Designing a nanobody against an archaeal Fido domain protein

Target, a Fido domain-containing protein from Candidatus Aenigmatarchaeota archaeon: MNSEYIISKDQIKWINRKYGGGLRSDAEIESALHLGKGKSAFRKIAYLWRAILVGHPFTDGNKRTALITALTMLKACKIKTGKKVNENLVSGIRKIAGENVTNVNRIERLIRYAVTGD

Starting nanobody: QVQLQESGGGLVQPGGSLRLSCAASGLTVSKYDMGWFRQAPGKEREFVAMIWSRDNTIDYADSVKGRFTISRDNGKNTVYLQMDSLKPEDTAVYYCAAVYFTTNSGYDLFLKVSWGQGTQVTVSS

A model of the two together, with the target as the first chain:
């Protein structure tokens, strides 16, 4: 298992391919995976969400790719998900994309609140 | 309950060829995205080749294009990797994988990869 990373760059591209996108550049995704080494699951997701939602590495499906990437990583870490967590993650994704949120601490807080339910 | 069993690895000289096989049970290889990955010591697992079930298109990593060929035999429920013109940098454990999307609740779709145990390929003079 790629234990330091609970998702690979290729898996993120495969997720996007399900939603019909094309790759513009994987440079920001690669950088995000690097930055996430040794960090919590939430911080790892936050770096990837910034890369995907603000960096737009794909021509289409960036929001859906960000969602499924997060859900895949949370499942790999045995963190409970479901309808409420999904809805909260979607709300966070829309906020990050709509406001071009680049502060990773803020993105991580949105993810943490989405999962913990407060 | 999905099981993927690789075979066909071994020691081969540079320029040689090997054919890897992946026998599947608990899934039908024609209905899943099936692929090959490899992992050299001290390195991350990397993509080698994939057959996409929806449209049967095939993708290869740039490092193997023109040298490796992925295929499947639906009657034997088996996926193959023909590896020609092998180089020392191809030395790795090769894994068969089935890639699919699933959900626990209908709301939390996620990517799942089922891996085989791996087969060692060593390219050495």
């Amino acid at each position: 298992m790629n234990s330091e990373y609970i998702i690979s760059k290729d898996q993120i591209k495969w997720i996007n391919r399900k939603y019909g996108g094309g790759l513009r550049s994987d440079a920001e995704i690669e950088s995000a995976l690097h930055l996430g080494k040794g960090k919590s699951a939430f911080r790892k997701i936050a770096y990837l969400w910034r890369a995907i939602l603000v960096g737009h590495p794909f021509t289409d499906g960036n929001k859906r790719t960000a969602l499924i990437t997060a859900l895949t990583m949370l499942k790999a870490c045995k963190i409970k998900t479901g309808k409420k967590v999904n809805e909260n993650l979607v709300s966070g994704i829309r906020k990050i994309a709509g406001e071009n949120v680049t502060n990773v601490n803020r993105i991580e807080r949105l993810i943490r609140y989405a999962v913990t339910g407060d | 309950q999905v099981q993927l069993q690789e075979s066909g690895g071994g020691l081969v000289q540079p320029g040689g060829s090997l054919r890897l096989s992946c026998a599947a049970s608990g899934l039908t290889v024609s209905k899943y995205d099936m692929g090959w990955f490899r992992q050299a010591p001290g390195k991350e697992r990397e993509f080698v080749a994939m057959i996409w079930s929806r449209d049967n298109t095939i993708d290869y990593a740039d490092s193997v294009k023109g040298r490796f060929t992925i295929s499947r035999d639906n009657g034997k429920n088996t996926v193959y990797l023909q590896m020609d013109s092998l180089k020392p940098e191809d030395t790795a454990v090769y894994y068969c994988a089935a890639v699919y999307f699933t959900t626990n609740s209908g709301y939390d779709l996620f990517l799942k990869v089922s891996w085989g145990q791996g087969t060692q390929v060593t390219v050495s003079s």

The site is mostly helical. On the target, W14 and I15 lie among D10, Q11, R17, K18 and Y19, while I68, L71, T72 and K75 form another stretch, with T81, G82, K83 and N86 nearby. Residues are numbered sequentially along each chain, without an antibody numbering scheme. Every structure and outcome here is computed, and none is measured. Each mutant is made from the current lead and compared with it, beginning with the starting nanobody.

1. What does F110→D do in CDR3? It brings a large predicted loss. The phenylalanine rests against target L71, T72 and K75, whereas the mutant has no reliably modelled binding pose. Aspartate might seem a good partner for the lysine, but this spot probably needs nonpolar bulk more than a charge.

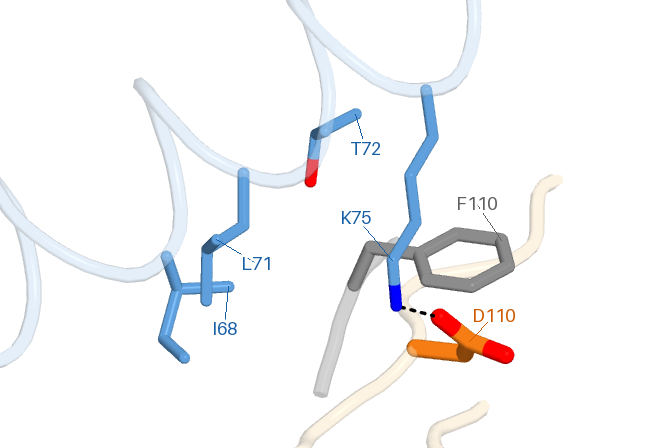
F110→D near target L71, T72 and K75, with the old side chain gray, the new one orange and target residues blue. These views use one predicted model apiece and draw its polar contacts as dashes; the text counts only contacts that most of the models share.

2. How does V99→F + L111→H fare in CDR3? This mutant ranks far lower and cannot be placed with confidence. V99 lies against target W14, while L111 covers target Q11, I15 and T72 and hydrogen-bonds to T72 through its backbone. Crowding by phenylalanine or the polarity of histidine could each be responsible.

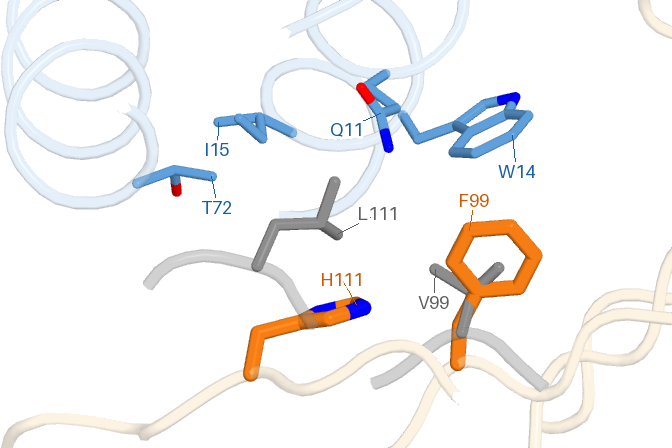
V99→F + L111→H, overlaid on the lead's pose, beside target Q11, W14, I15 and T72.

3. What about the conservative set W52→F + F110→L + L111→M? It is computed to be highly unfavorable, with no dependable pose. In the lead, W52 of CDR2 meets target W14 and R17, and F110 and L111 flank target T72. All three positions stay hydrophobic, which suggests that shape matters too, though no single swap can be blamed.

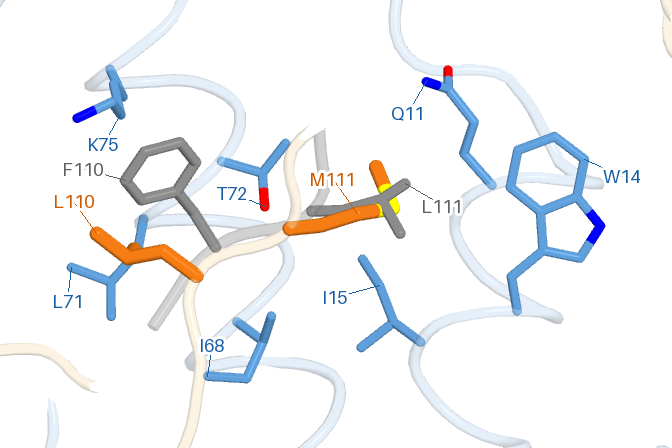
F110→L and L111→M with target Q11, I15, L71, T72 and K75.

4. Does D55→Y in CDR2 make a difference? It is predicted to be harmful, and the pose becomes uncertain. D55 only grazes target R17, so direct contacts explain little. Its negative charge may suit the nearby arginine, or it may help shape the loop.

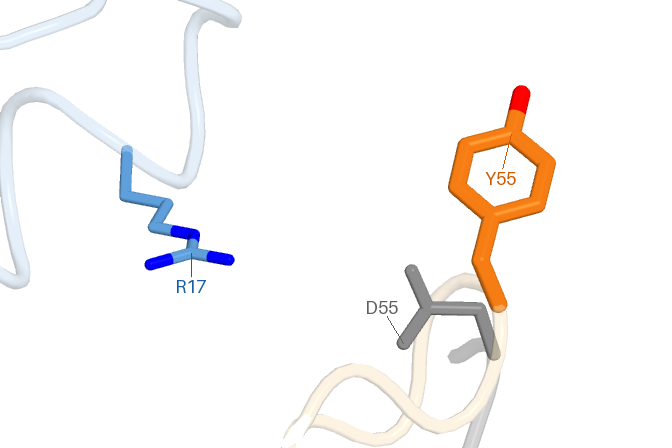
D55→Y next to target R17.

5. Where does L109→V + L111→P land? It ranks far below the current lead, without a trustworthy pose. L109 sits on target I68, and valine has a shorter reach. Proline removes both the leucine side chain and the backbone NH at 111, so it could disrupt the packing and hydrogen bond at target T72.

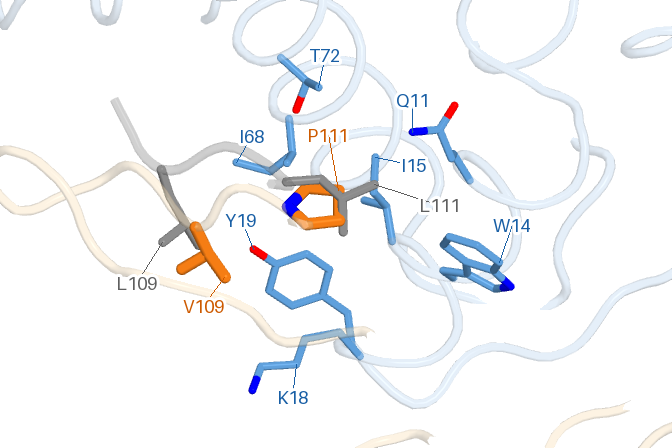
L109→V + L111→P near target Q11, I15, I68 and T72.

6. What happens with D55→Y + D108→Y? The result is a large predicted loss, and no clear pose emerges. D108 in CDR3 lies against target L71 and hydrogen-bonds to target T81. The drop exceeds that of D55→Y alone, suggesting that a bulky ring is a poor substitute for this compact acid.

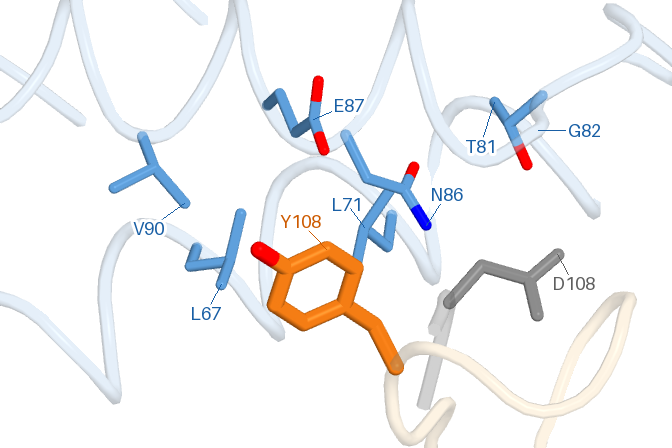
D108→Y among target L71, T81, G82 and N86.

7. How does D55→T + V99→P + Y107→S compare? It ranks lower, and its placement is unreliable. The swaps remove the charge near target R17, stiffen the backbone beside target W14, and take away the CDR3 ring that leans on target K83. Their separate effects cannot be read from this mutant.

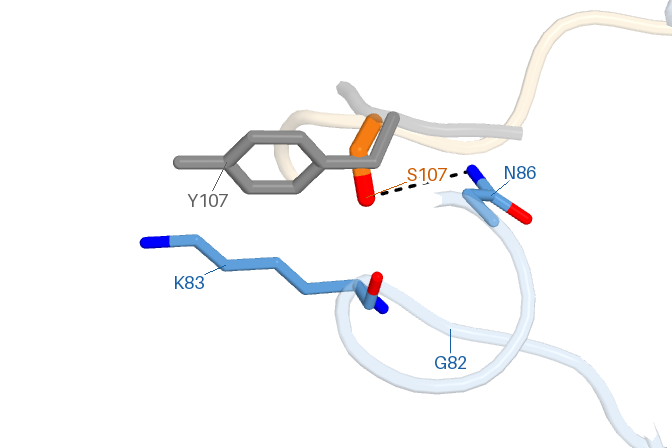
Y107→S beside target G82, K83 and N86.

8. What comes of F101→L in CDR3? It gives a large predicted gain and becomes the current lead. Phenylalanine contacts target I15, K18 and I68, whereas leucine settles against target K18 and Y19. New hydrogen bonds also appear, from binder R54 to the backbone of target K18, from the binder's V99 backbone to K18, and from binder D108 to the backbone of target G82. The smaller side chain plausibly lets the surrounding loops seat better.

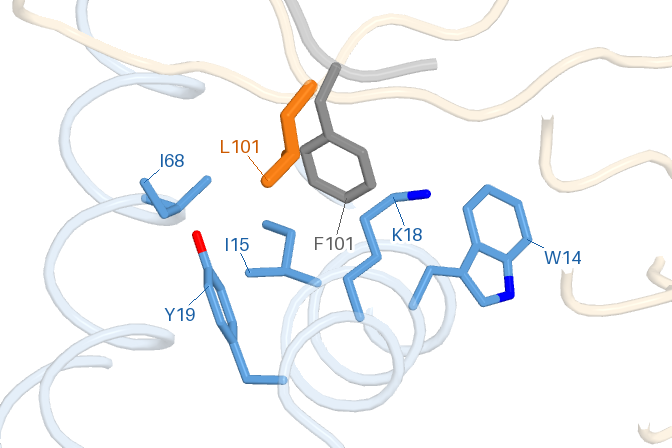
F101→L with target I15, K18, Y19 and I68.

9. What is the effect of L109→F + F110→E? The pair is computed to be strongly unfavorable. Position 109 makes only glancing contact before and after. E110 still reaches target T72 and K75 but gives up L71. Binder D108 gains a backbone hydrogen bond to K75, yet loses its packing on target L71 and T81 and its bond to G82. As in mutant 1, an acid seems unable to replace the ring at 110.

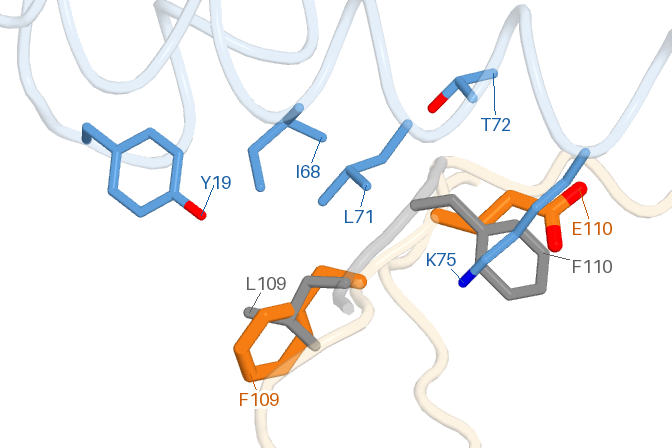
L109→F + F110→E near target I68, L71, T72 and K75.

10. How does L101→F + Y107→N + D108→E rank? It falls far below the current lead. F101 resumes its old contacts, N107 lets go of target K83, and E108 keeps the hydrogen bonds to target T81 and G82 but not the salt bridge to K75. Target K18 also loses its salt bridge with binder D33 and its bond to the V99 backbone. Undoing the swap from mutant 8 probably contributes, though the others may too.

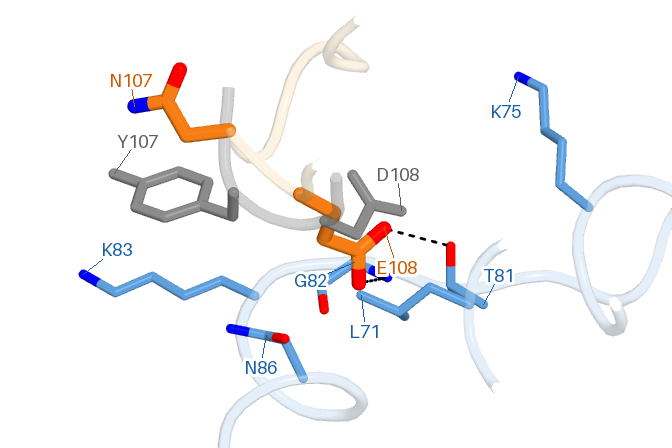
Y107→N and D108→E with target L71, K75, T81, G82 and K83.

11. What does W52→I + V99→Q bring? This is a predicted loss. I52 keeps target R17 but leaves W14, while Q99 stays on W14 and trades the backbone bond to target K18 for a hydrogen bond to Q11. Binder D33 picks up W14 as F37 loses it, and the bonds from binder R54 and D108 to the target backbone disappear. The new contacts apparently fail to make up for the old.

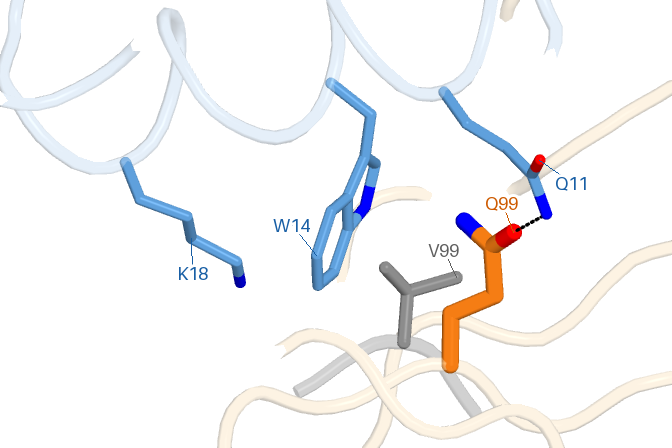
V99→Q among target Q11, W14 and K18.

12. What follows from Y100→N + S105→R + L111→K in CDR3? The mutant is predicted to be very harmful and has no convincing pose. Y100 and S105 merely brush target K18 and G82, respectively, while L111 is closely packed. Putting a charge against target I15 is a likely cost, although it is not tested alone.

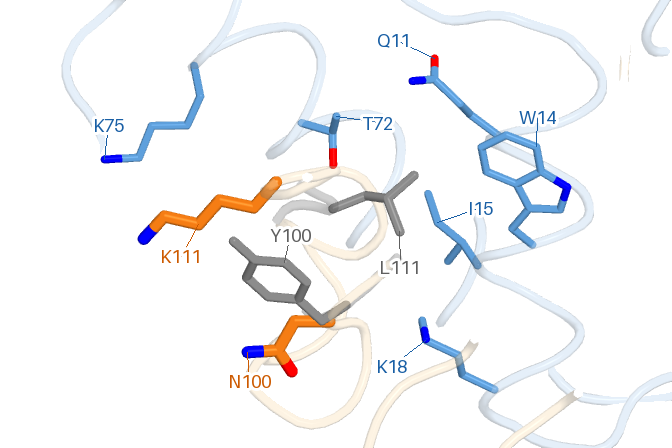
Y100→N and L111→K, overlaid on the lead's pose, near target Q11, I15, K18 and T72.

13. Does V113→N, late in CDR3, change anything? It ranks lower. Valine presses against target W14, which asparagine hardly reaches. Binder V99 also loses W14, although framework F47 gains it. A nonpolar side chain at 113 seems to help enclose the tryptophan.

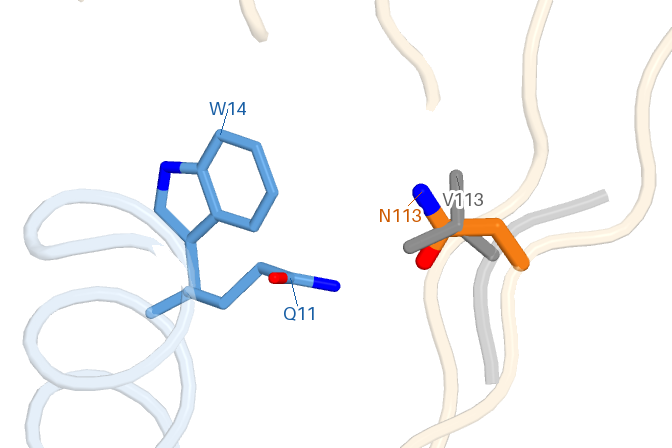
V113→N beside target Q11 and W14.

14. How does Y107→A + L109→I perform? It is computed to be unfavorable. Locally little looks amiss: A107 still contacts target K83 and adds a backbone hydrogen bond to N86, and I109 turns a light touch on target I68 into real packing. However, binder D108 loses its packing on target T81 and its bond to G82, and F110 slips off target L71. The cost may lie with these neighbors.

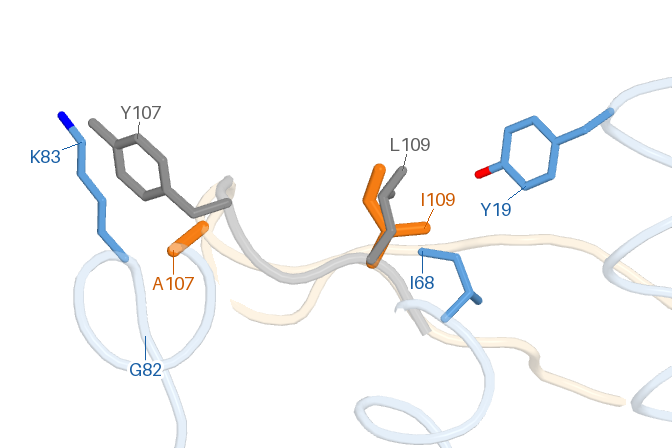
Y107→A + L109→I with target Y19, I68, G82 and K83.

15. And V99→P + L109→I? This pair is predicted to be helpful and becomes the current lead. I109 again packs against target I68. P99 stays on target W14, though the backbone bond to K18 is gone. Binder D33 and L101 now also contact W14, D33 with a hydrogen bond, while F37 withdraws. Both swaps appeared earlier in lower-ranking mutants that also replaced Y107, which hints that the tyrosine is worth keeping.

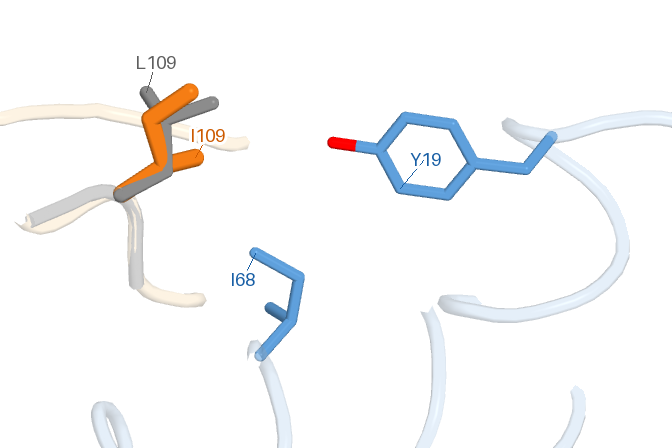
L109→I near target Y19 and I68.

16. What results from W52→Y + Y100→R + N104→D? The mutant ranks higher and takes over as the current lead. In CDR3, N104 only skims target K75, whereas D104 forms a salt bridge with it. Y52 keeps target R17 but not W14, and position 100 remains marginal to W14. Binder D59 loses its salt bridge to R17. The new charge pair is a plausible source of the gain, but it is not isolated.

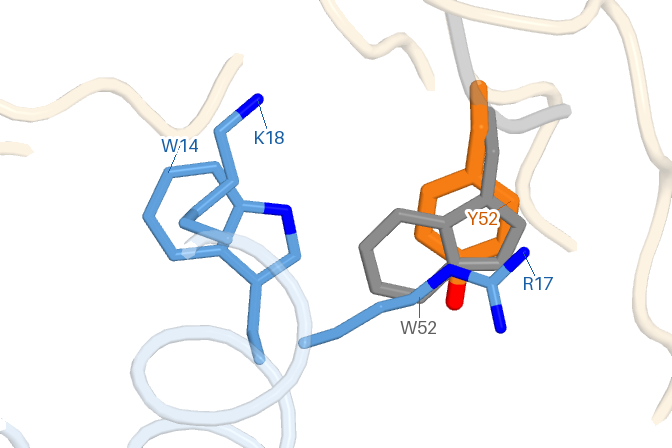
W52→Y beside target W14, R17 and K18.

17. What does I58→T + I109→V do? It is predicted to be harmless but no improvement, so the current lead stays. Position 58 in CDR2 has no lasting target contact with either residue. V109 still packs on target I68, although binder L101 loses its contact there.

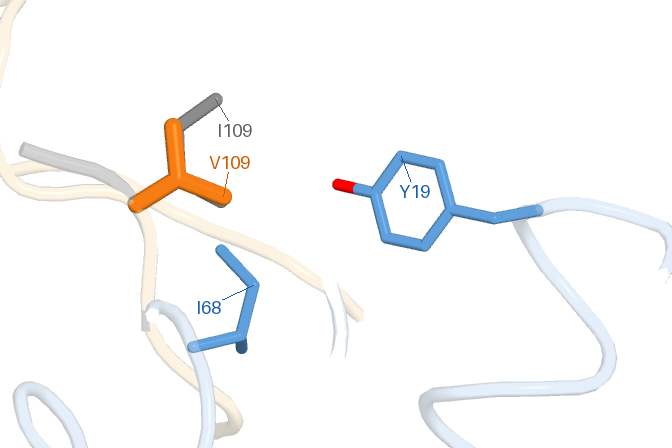
I109→V next to target Y19 and I68.

The best design is mutant 16, which carries W52→Y + V99→P + Y100→R + F101→L + N104→D + L109→I. It ranks far higher than the start and has a confidently predicted interface.

Final nanobody: QVQLQESGGGLVQPGGSLRLSCAASGLTVSKYDMGWFRQAPGKEREFVAMIYSRDNTIDYADSVKGRFTISRDNGKNTVYLQMDSLKPEDTAVYYCAAPRLTTDSGYDIFLKVSWGQGTQVTVSS

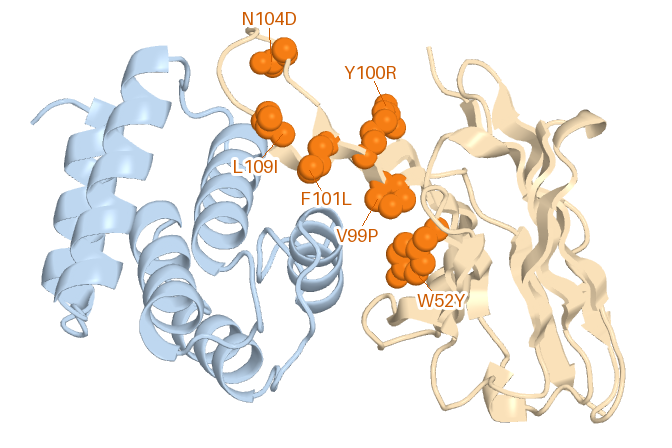
The final complex, with the target pale blue, the binder pale orange and side chains that differ from the start as orange spheres.

Against this target, the predictions favor a largely nonpolar CDR3 surface edged with polar contacts. Binder F110 covers target L71, T72 and K75, and L111 covers Q11, W14, I15 and T72. Every mutant altering either ranks far lower, though L111 is never changed alone. Position 101, facing target K18 and Y19, strongly prefers leucine to phenylalanine. Compact nonpolar residues suit the rest: proline at 99 and valine at 113 near target W14, and isoleucine or valine at 109 on I68.

Around the edge, the favored design uses binder D33 for target W14 and K18, D104 for K75, and D108 for T81 and G82. Binder Y107 leans on target K83, while Y52 and T57 meet R17. The predictions argue against acids at 110, asparagine at 113 and tyrosine at 55. Less directly, they discourage polar residues or proline at 111, a bulky ring at 108 and trimming Y107.